Side-chain replacements in a minibinder against an MmcB family protein

The target is an MmcB family DNA repair protein from Bacteroidota.

Target sequence: MFETELDMSLKFEQYLKANFGSTFIKECQGLFGVPDFLFYVKQKKETSVIAFELKLKNWQRAAKQAFRYKMFSNTSYVVLPEATVGNALANIELFQKYNIGLAKFDMNGSFAILFKPKPTLPYSEELNKKVLSSVDFSRKRTRNAGVFFD

Starting binder: QRSREIREAIERLKEEFIEDLEDVREEFREIIEEYGLSGEEVKKLYIALGEMGEFLDDIFNKQVKKKKKRQ

Here is the predicted structure of the unmutated complex.
Amino acid sequence: MFETELDMSLKFEQYLKANFGSTFIKECQGLFGVPDFLFYVKQKKETSVIAFELKLKNWQRAAKQAFRYKMFSNTSYVVLPEATVGNALANIELFQKYNIGLAKFDMNGSFAILFKPKPTLPYSEELNKKVLSSVDFSRKRTRNAGVFFD
Amino acid sequence: QRSREIREAIERLKEEFIEDLEDVREEFREIIEEYGLSGEEVKKLYIALGEMGEFLDDIFNKQVKKKKKRQ
Repeated sequence: MFETELDMSLKFEQYLKANFGSTFIKECQGLFGVPDFLFYVKQKKETSVIAFELKLKNWQRAAKQAFRYKMFSNTSYVVLPEATVGNALANIELFQKYNIGLAKFDMNGSFAILFKPKPTLPYSEELNKKVLSSVDFSRKRTRNAGVFFD
Repeated sequence: QRSREIREAIERLKEEFIEDLEDVREEFREIIEEYGLSGEEVKKLYIALGEMGEFLDDIFNKQVKKKKKRQ
């Protein structure tokens, strides 16, 4: 069990780097809400944006924030600890109805997607352009990102 | 008293959701003005606002239903 959101965030950062790559920004300011992680996936000549919202327990607030991130991201995920994800799972139909991802993440660095949202165009093209224009991950690559989209 | 605490928590969640929706509406107004959005772009934002309102309402109704089940 994570003691703080900071502990969870640090472990998730290590997980992202180890399993997918370093193509992300933590707590990106100046957007529509502040996602804990904003992850960029380059495939061919397109860049997809994934937002992650981490919470220790409160899935309702996490889901609210994840919905906001649809303004600029192609998908968004609520990430909860294994110990607390059960409440969100009991309400999985809300995640499905509103196309918000749900994942669990534990102290051992184990990550599992419980509901995978379909990629969509962000509600705001201008905020998406802002997100895409502000990143420079030269010589950095993503790996295994198909798990989020396929 | 526990019953009072539960009612107050649910009401606080409702108030929070209402404030969030109002904040989003103002943020949409700011985006429209900043980027000079019109026509279809503005329509997309109003659709998003409507969907967010429905989403927050659905979350609130789930909390009310959960409280009734516990009683």

All structures and binding outcomes here are computed predictions, untested by experiment.

The first mutant puts phenylalanine in place of Tyr35 in the binder's first helix and arginine in place of Glu54 in its second. Predicted binding is stronger than for the starting design. Phe35 keeps target Glu126 and adds target Leu127, plausibly a good partner for the less polar ring, while position 54 retains its backbone hydrogen bond to target Tyr98. This mutant becomes the current lead.

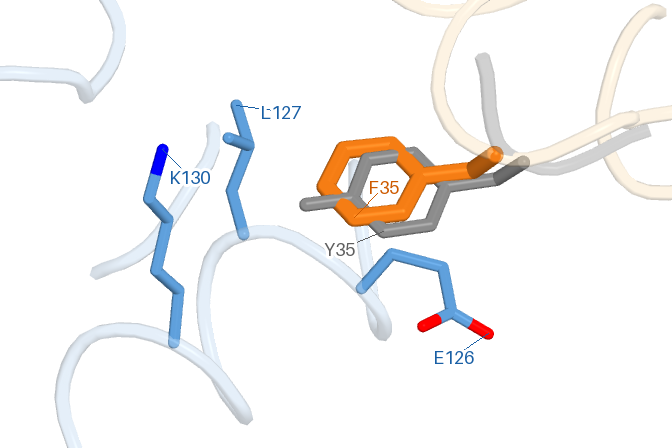
Phenylalanine in place of Tyr35 near target Glu126, Leu127 and Lys130, with the old side chain gray, the new one orange and target residues blue. Only one of the repeated predictions is pictured each time, with dashes for its possible hydrogen bonds; some don't hold up in repeat predictions, and the text doesn't count them.

With glycine in place of Ala48, proline in place of Glu51 and valine in place of Arg54, binding is expected to fall sharply. These second-helix positions met target Tyr123, Phe67 and Tyr98, respectively, but the mutant has no reliable placement. Proline may break the helix, and the other two residues also favor helices poorly.

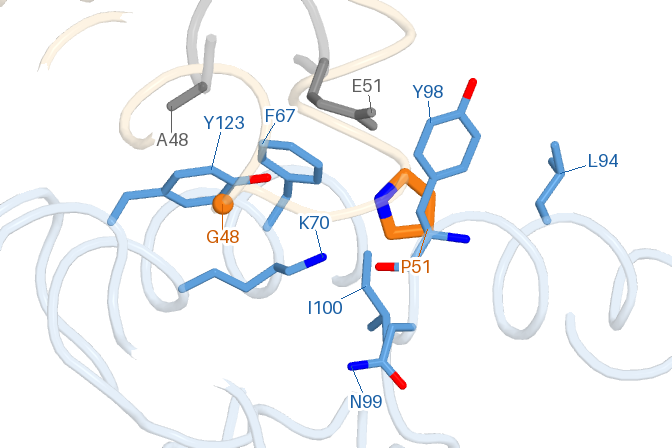
Proline in place of Glu51 and glycine in place of Ala48, overlaid on the earlier pose near target Phe67, Tyr98 and Tyr123.

Next come glutamine in place of Lys44, glycine in place of Ala48 and valine in place of Phe55, and modelled binding is far weaker than the current lead's. Positions 44 and 48 bordered target Tyr123, while Phe55 nestled among target Ala63, Lys64, Phe67, Tyr98 and Ile100. No convincing complex forms, perhaps because this particular combination sacrifices too much packing.

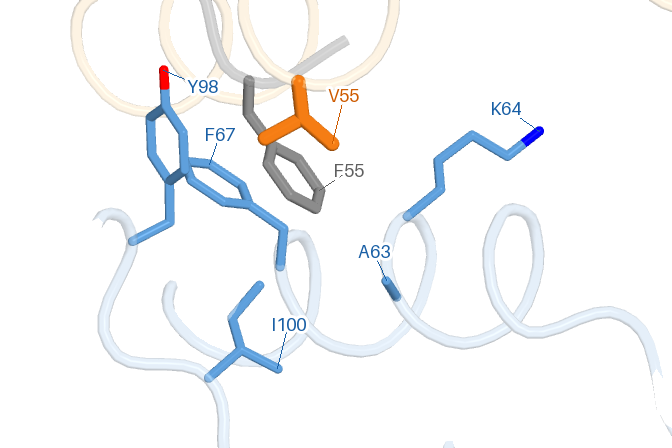
Valine in place of Phe55, overlaid on the earlier pose near target Phe67, Tyr98 and Ile100.

Computed binding with tyrosine in place of Asp20 and glycine in place of Arg54 seems level with the current lead, which stays. In the first helix, Tyr20 trades a salt bridge to target Lys64 for a hydrogen bond to its backbone and packing against target Lys64 and Arg68, possibly an even exchange. Gly54 preserves the backbone bond to target Tyr98.

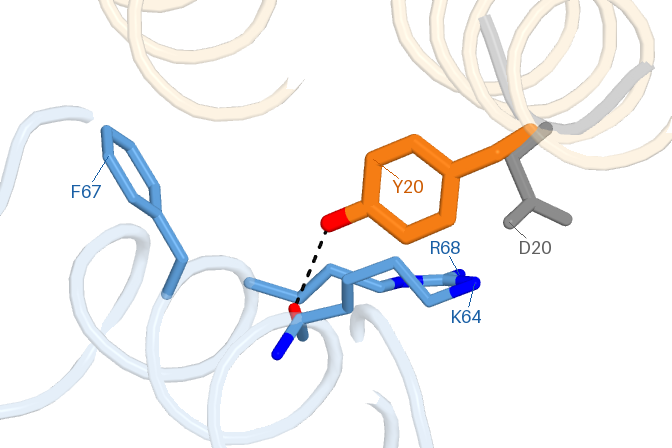
Tyrosine in place of Asp20 beside target Lys64, Phe67 and Arg68.

With valine in place of Ala48, leucine in place of Phe55 and proline in place of Leu56, predicted binding is greatly reduced. The old residues covered target Tyr123, Phe67 and Lys64, among others; the new ones cannot be placed with confidence. Proline within the second helix is a likely culprit, though it is not tested alone.

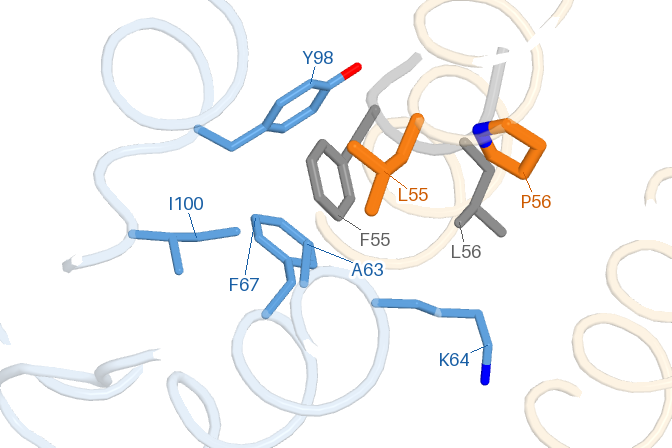
Leucine in place of Phe55 and proline in place of Leu56 near target Lys64, Phe67 and Tyr98.

For aspartate in place of Val24 and phenylalanine in place of Ile59, modelled binding is much weaker. Asp24 gives up target Phe32 for salt bridges to target Lys64 and Arg68, and Phe59 reaches target Leu94 as well as Trp59 and Gln60. These gains may come at other residues' expense: binder Asp20 loses target Lys64, and binder Phe55 loses target Phe67.

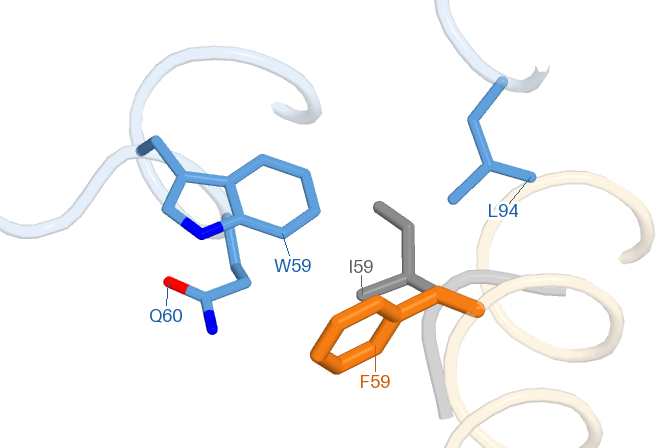
Phenylalanine in place of Ile59 beside target Trp59, Gln60 and Leu94.

Predicted affinity with isoleucine in place of Leu37 and asparagine in place of Leu56 is lower than for the current lead. Loop position 37 only grazes target Glu126 either way. Leu56 rested against target Lys64, which Asn56 hardly reaches; a polar residue with little helical preference may suit this spot poorly.

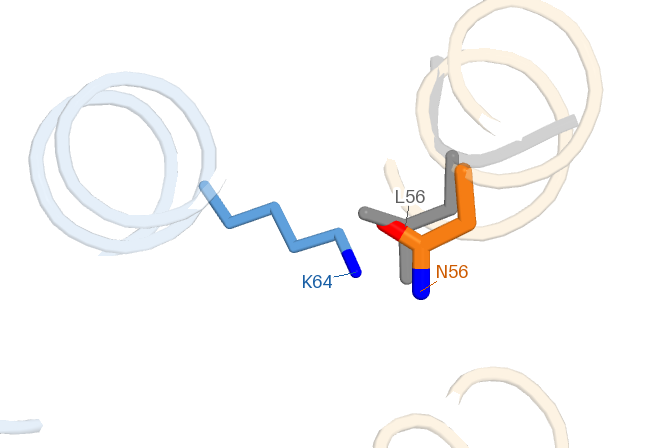
Asparagine in place of Leu56 beside target Lys64.

With alanine in place of both Glu27 and Phe55, binding is expected to drop steeply. Glu27, in the first helix, lay against target Phe32 and paired with target Arg68, while Phe55 occupied the patch around target Phe67 and Tyr98. Stripping contacts from both helices may explain why no dependable pose emerges.

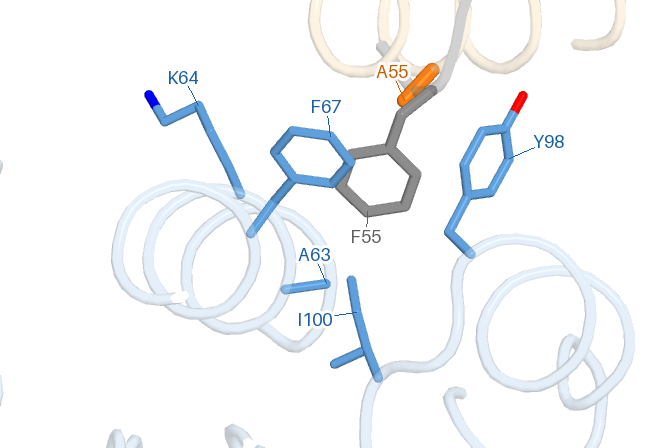
Alanine in place of Phe55, overlaid on the earlier pose near target Ala63, Phe67 and Tyr98.

Another mutant has glycine in place of Ala48 and valine in place of Leu56, and its computed binding is on par with the current lead, which is retained. Position 48 loosens from target Tyr123, and position 56 releases target Lys64. New packing of binder Leu13 and Phe17 against target Gln60 may compensate.

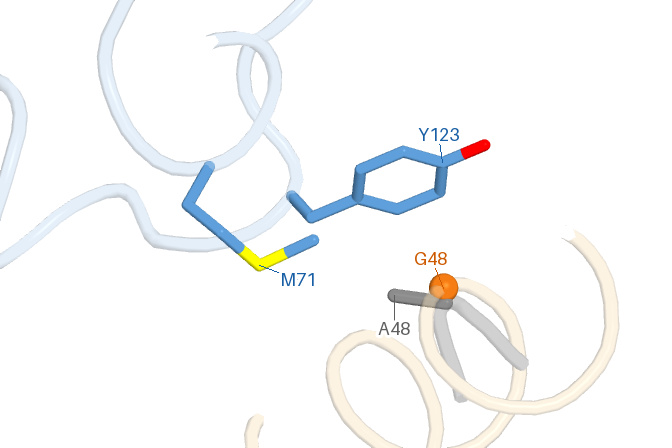
Glycine in place of Ala48 near target Met71 and Tyr123.

Predicted binding with valine in place of Met52 and leucine in place of Ile59 seems unchanged, and neither is kept. Both second-helix positions stay hydrophobic and hold their partners, target Phe67 for 52 and target Trp59 and Gln60 for 59, which probably explains the tolerance. Leu59 also meets target Lys64.

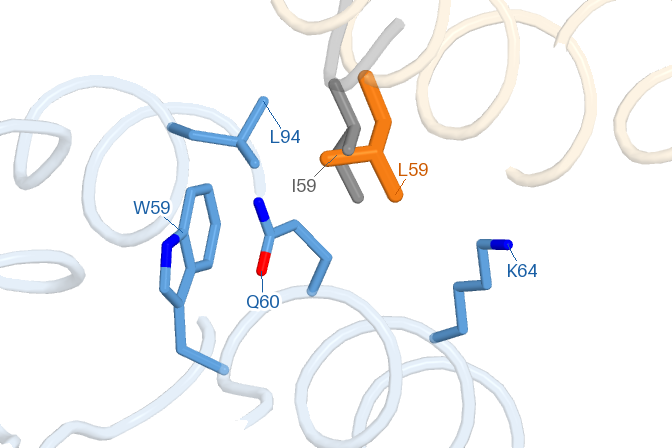
Leucine in place of Ile59 beside target Trp59, Gln60, Lys64 and Leu94.

With lysine in place of Phe55 and glutamine in place of Lys66, modelled binding is severely reduced. The binder adopts a different pose, with Lys55 merely skimming target Phe67, Lys97 and Tyr123, and position 66 drifting from target Asn91 toward Lys97. A charge is presumably unwelcome in the largely nonpolar site the ring occupied.

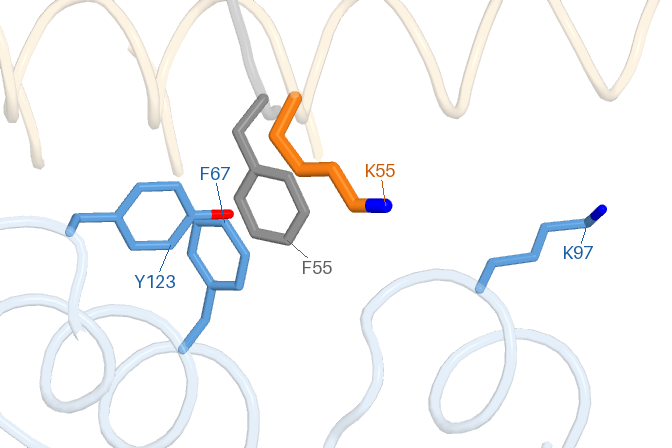
Lysine in place of Phe55 near target Phe67, Lys97 and Tyr123, with the old binder overlaid on the new pose.

For glycine in place of Ala48 and glutamate in place of Lys66, predicted binding is stronger. The contacts do not explain why: Gly48 has a looser hold on target Tyr123, and Glu66, late in the second helix, only brushes target Asn91, as lysine did, and Gln60. Both replacements enter the current lead.

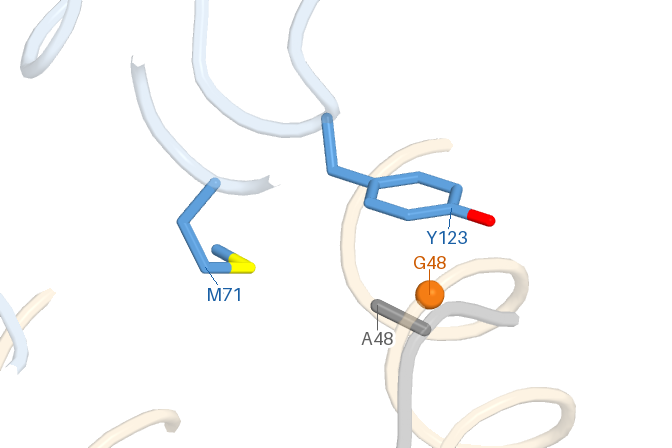
Glycine in place of Ala48, shown with target Met71 and Tyr123.

Computed affinity with arginine in place of Phe35 and asparagine in place of Asp58 is about level, so the current lead stands. Arg35 leaves target Glu126 and Leu127. Asn58 loses the salt bridge to target Lys97 and the hydrogen bond to target Tyr98, but still lies against target Leu94 and Tyr98. The lost contacts appear dispensable here.

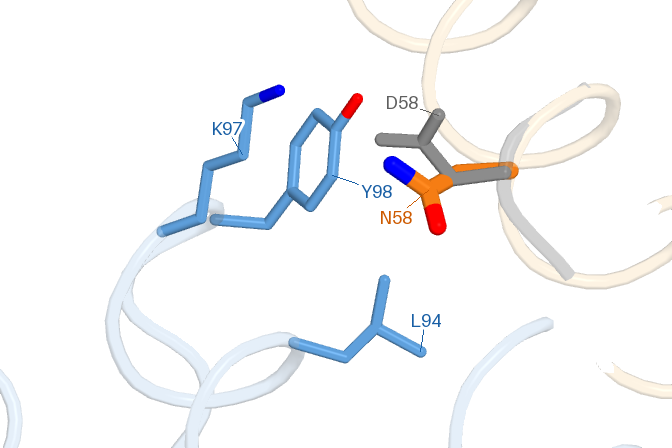
Asparagine in place of Asp58 beside target Leu94, Lys97 and Tyr98.

With alanine in place of both Val24 and Phe28, binding is predicted to improve, and both are carried forward. Position 24 remains marginal, while position 28 surrenders its packing against target Phe32 and Met71. Binder Met52 now reaches target Phe32, so smaller first-helix residues may let the binder settle differently around that ring.

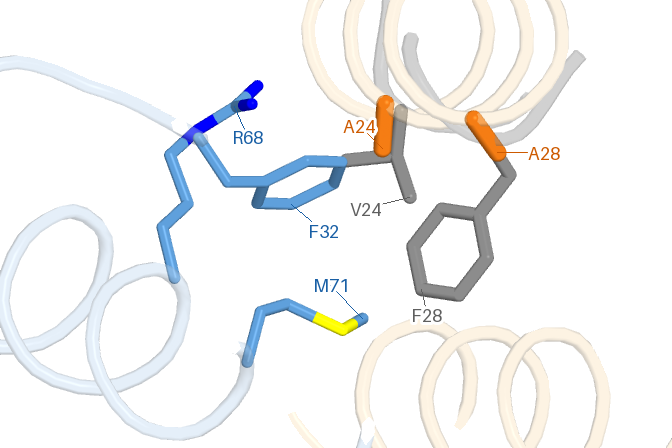
Alanine in place of Phe28 and Val24 near target Phe32, Arg68 and Met71.

Next are tyrosine in place of Phe55 and leucine in place of Ile59, and modelled binding is far weaker. No trustworthy pose remains to show the former contacts of position 55 with target Phe67 or 59 with target Gln60. Since Leu59 was tolerated earlier, suspicion falls on the tyrosine hydroxyl, which may be hard to bury.

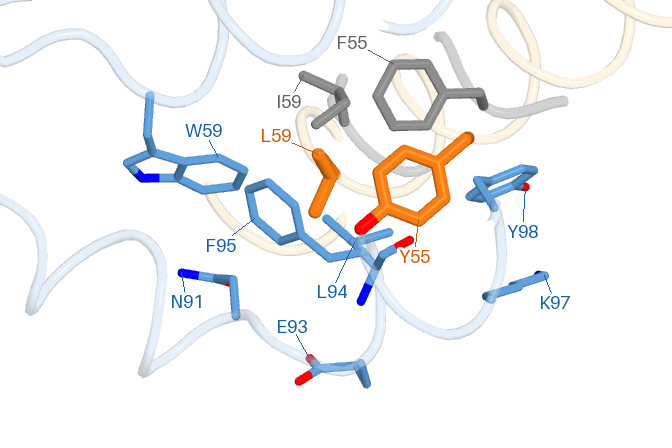
Tyrosine in place of Phe55 and leucine in place of Ile59, overlaid on the earlier pose near target Trp59, Leu94 and Tyr98.

Predicted binding with phenylalanine in place of Gly48 and tyrosine in place of Asp58 roughly matches the current lead, which is unchanged. Where glycine made only glancing contact, Phe48 engages target Phe32, Phe67, Arg68, Met71 and Tyr123. Losses may offset this: Tyr58 lacks the polar bonds to target Lys97 and Tyr98, and binder Met52 leaves target Phe32.

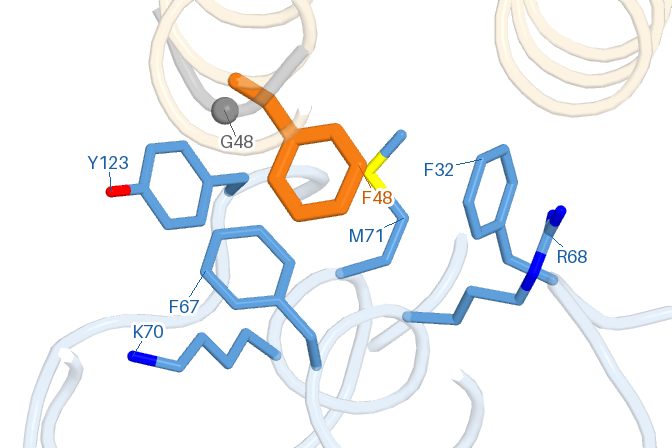
Phenylalanine in place of Gly48 among target Phe32, Phe67, Met71 and Tyr123.

With glutamine in place of Glu51 and arginine in place of Lys62, binding is expected to be maintained, and neither is adopted. Gln51 keeps target Phe67 but loses Tyr98. Further along the second helix, Arg62 reproduces lysine's hydrogen bond to target Asn91 and salt bridge to target Glu93, suggesting that either positive residue serves.

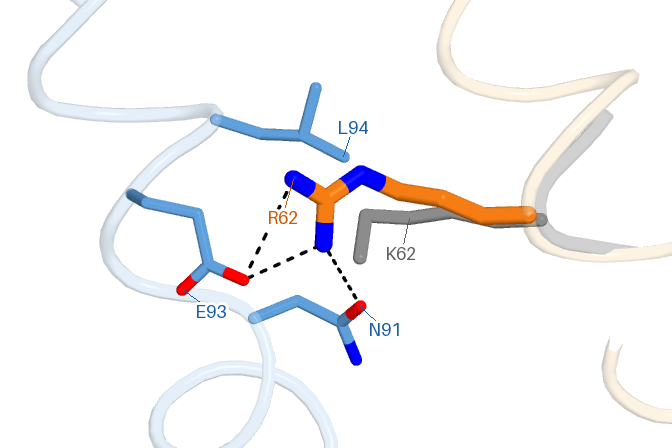
Arginine in place of Lys62 beside target Asn91, Glu93 and Leu94.

For tyrosine in place of Glu16 and isoleucine in place of Lys44, computed binding is weaker. Ile44 sits more firmly on target Tyr123, but first-helix position 16 exchanges its salt bridge to target Lys64 for a hydrogen bond. Binder Glu34 also loses target Lys130, and binder Glu41 approaches target Glu125, so poorer charge pairing may be responsible.

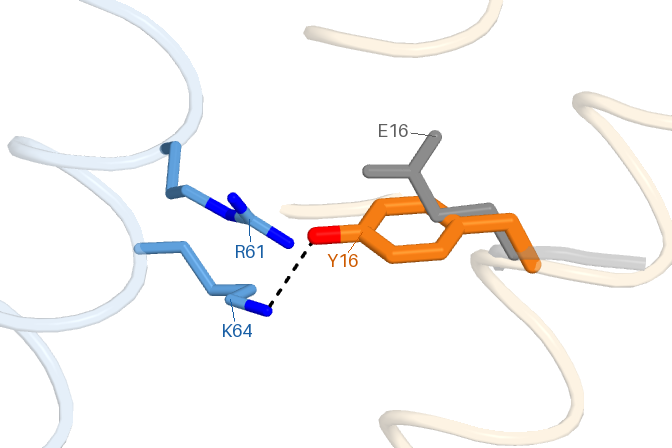
Tyrosine in place of Glu16 near target Arg61 and Lys64.

Predicted affinity with leucine in place of both Phe35 and Met52, and valine in place of Phe55, is higher than for the current lead. Leu35 retains target Glu126 and Leu127, and Leu52 retains target Phe32, Phe67 and Arg68. Val55 keeps only target Phe67 and Tyr98, but binder Glu16 and Asp20 gain salt bridges to target Arg61, and binder Glu27 bonds to the backbone of target Gly33. Val55 earlier belonged to a much poorer mutant, so its effect probably depends on its surroundings. All three replacements are kept.

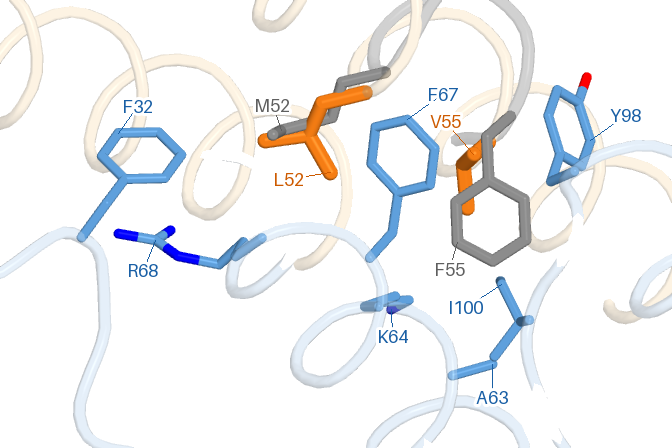
Valine in place of Phe55 and leucine in place of Met52 near target Phe32, Phe67, Arg68 and Tyr98.

That mutant is the best overall, with a confidently modelled interface and predicted binding far above the start. It carries Ala24, Ala28, Leu35, Gly48, Leu52, Arg54, Val55 and Glu66.

Final binder: QRSREIREAIERLKEEFIEDLEDAREEAREIIEELGLSGEEVKKLYIGLGELGRVLDDIFNKQVKEKKKRQ

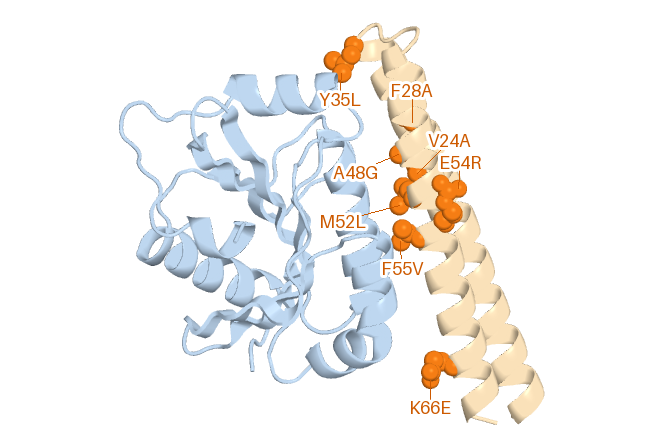
The final complex, with the target pale blue, the binder pale orange and side chains that differ from the start as orange spheres.

For this target, the predictions favor a hydrophobic second-helix face, with binder positions 52 and 55 covering target Phe32, Phe67 and Tyr98, and 56 and 59 lying along target Lys64 and Gln60. Binder Ile31 and Leu35 extend the packing to target Leu127. Extra bulk is not needed everywhere: small residues serve at 24, 28 and 48, and position 55 takes phenylalanine or, in suitable company, valine.

Around this core, the predictions favor acidic binder residues at 16, 20 and 27 facing target Arg61, Lys64 and Arg68, and lysine or arginine at 62 facing target Glu93. Binder Asp58 pairs with target Lys97, although neutral residues are tolerated there and at 20. Best avoided are proline in the second helix, lysine, tyrosine or alanine at 55, aspartate at 24, asparagine at 56 and tyrosine at 16. Each of these lessons is an inference, since every mutant carries several replacements.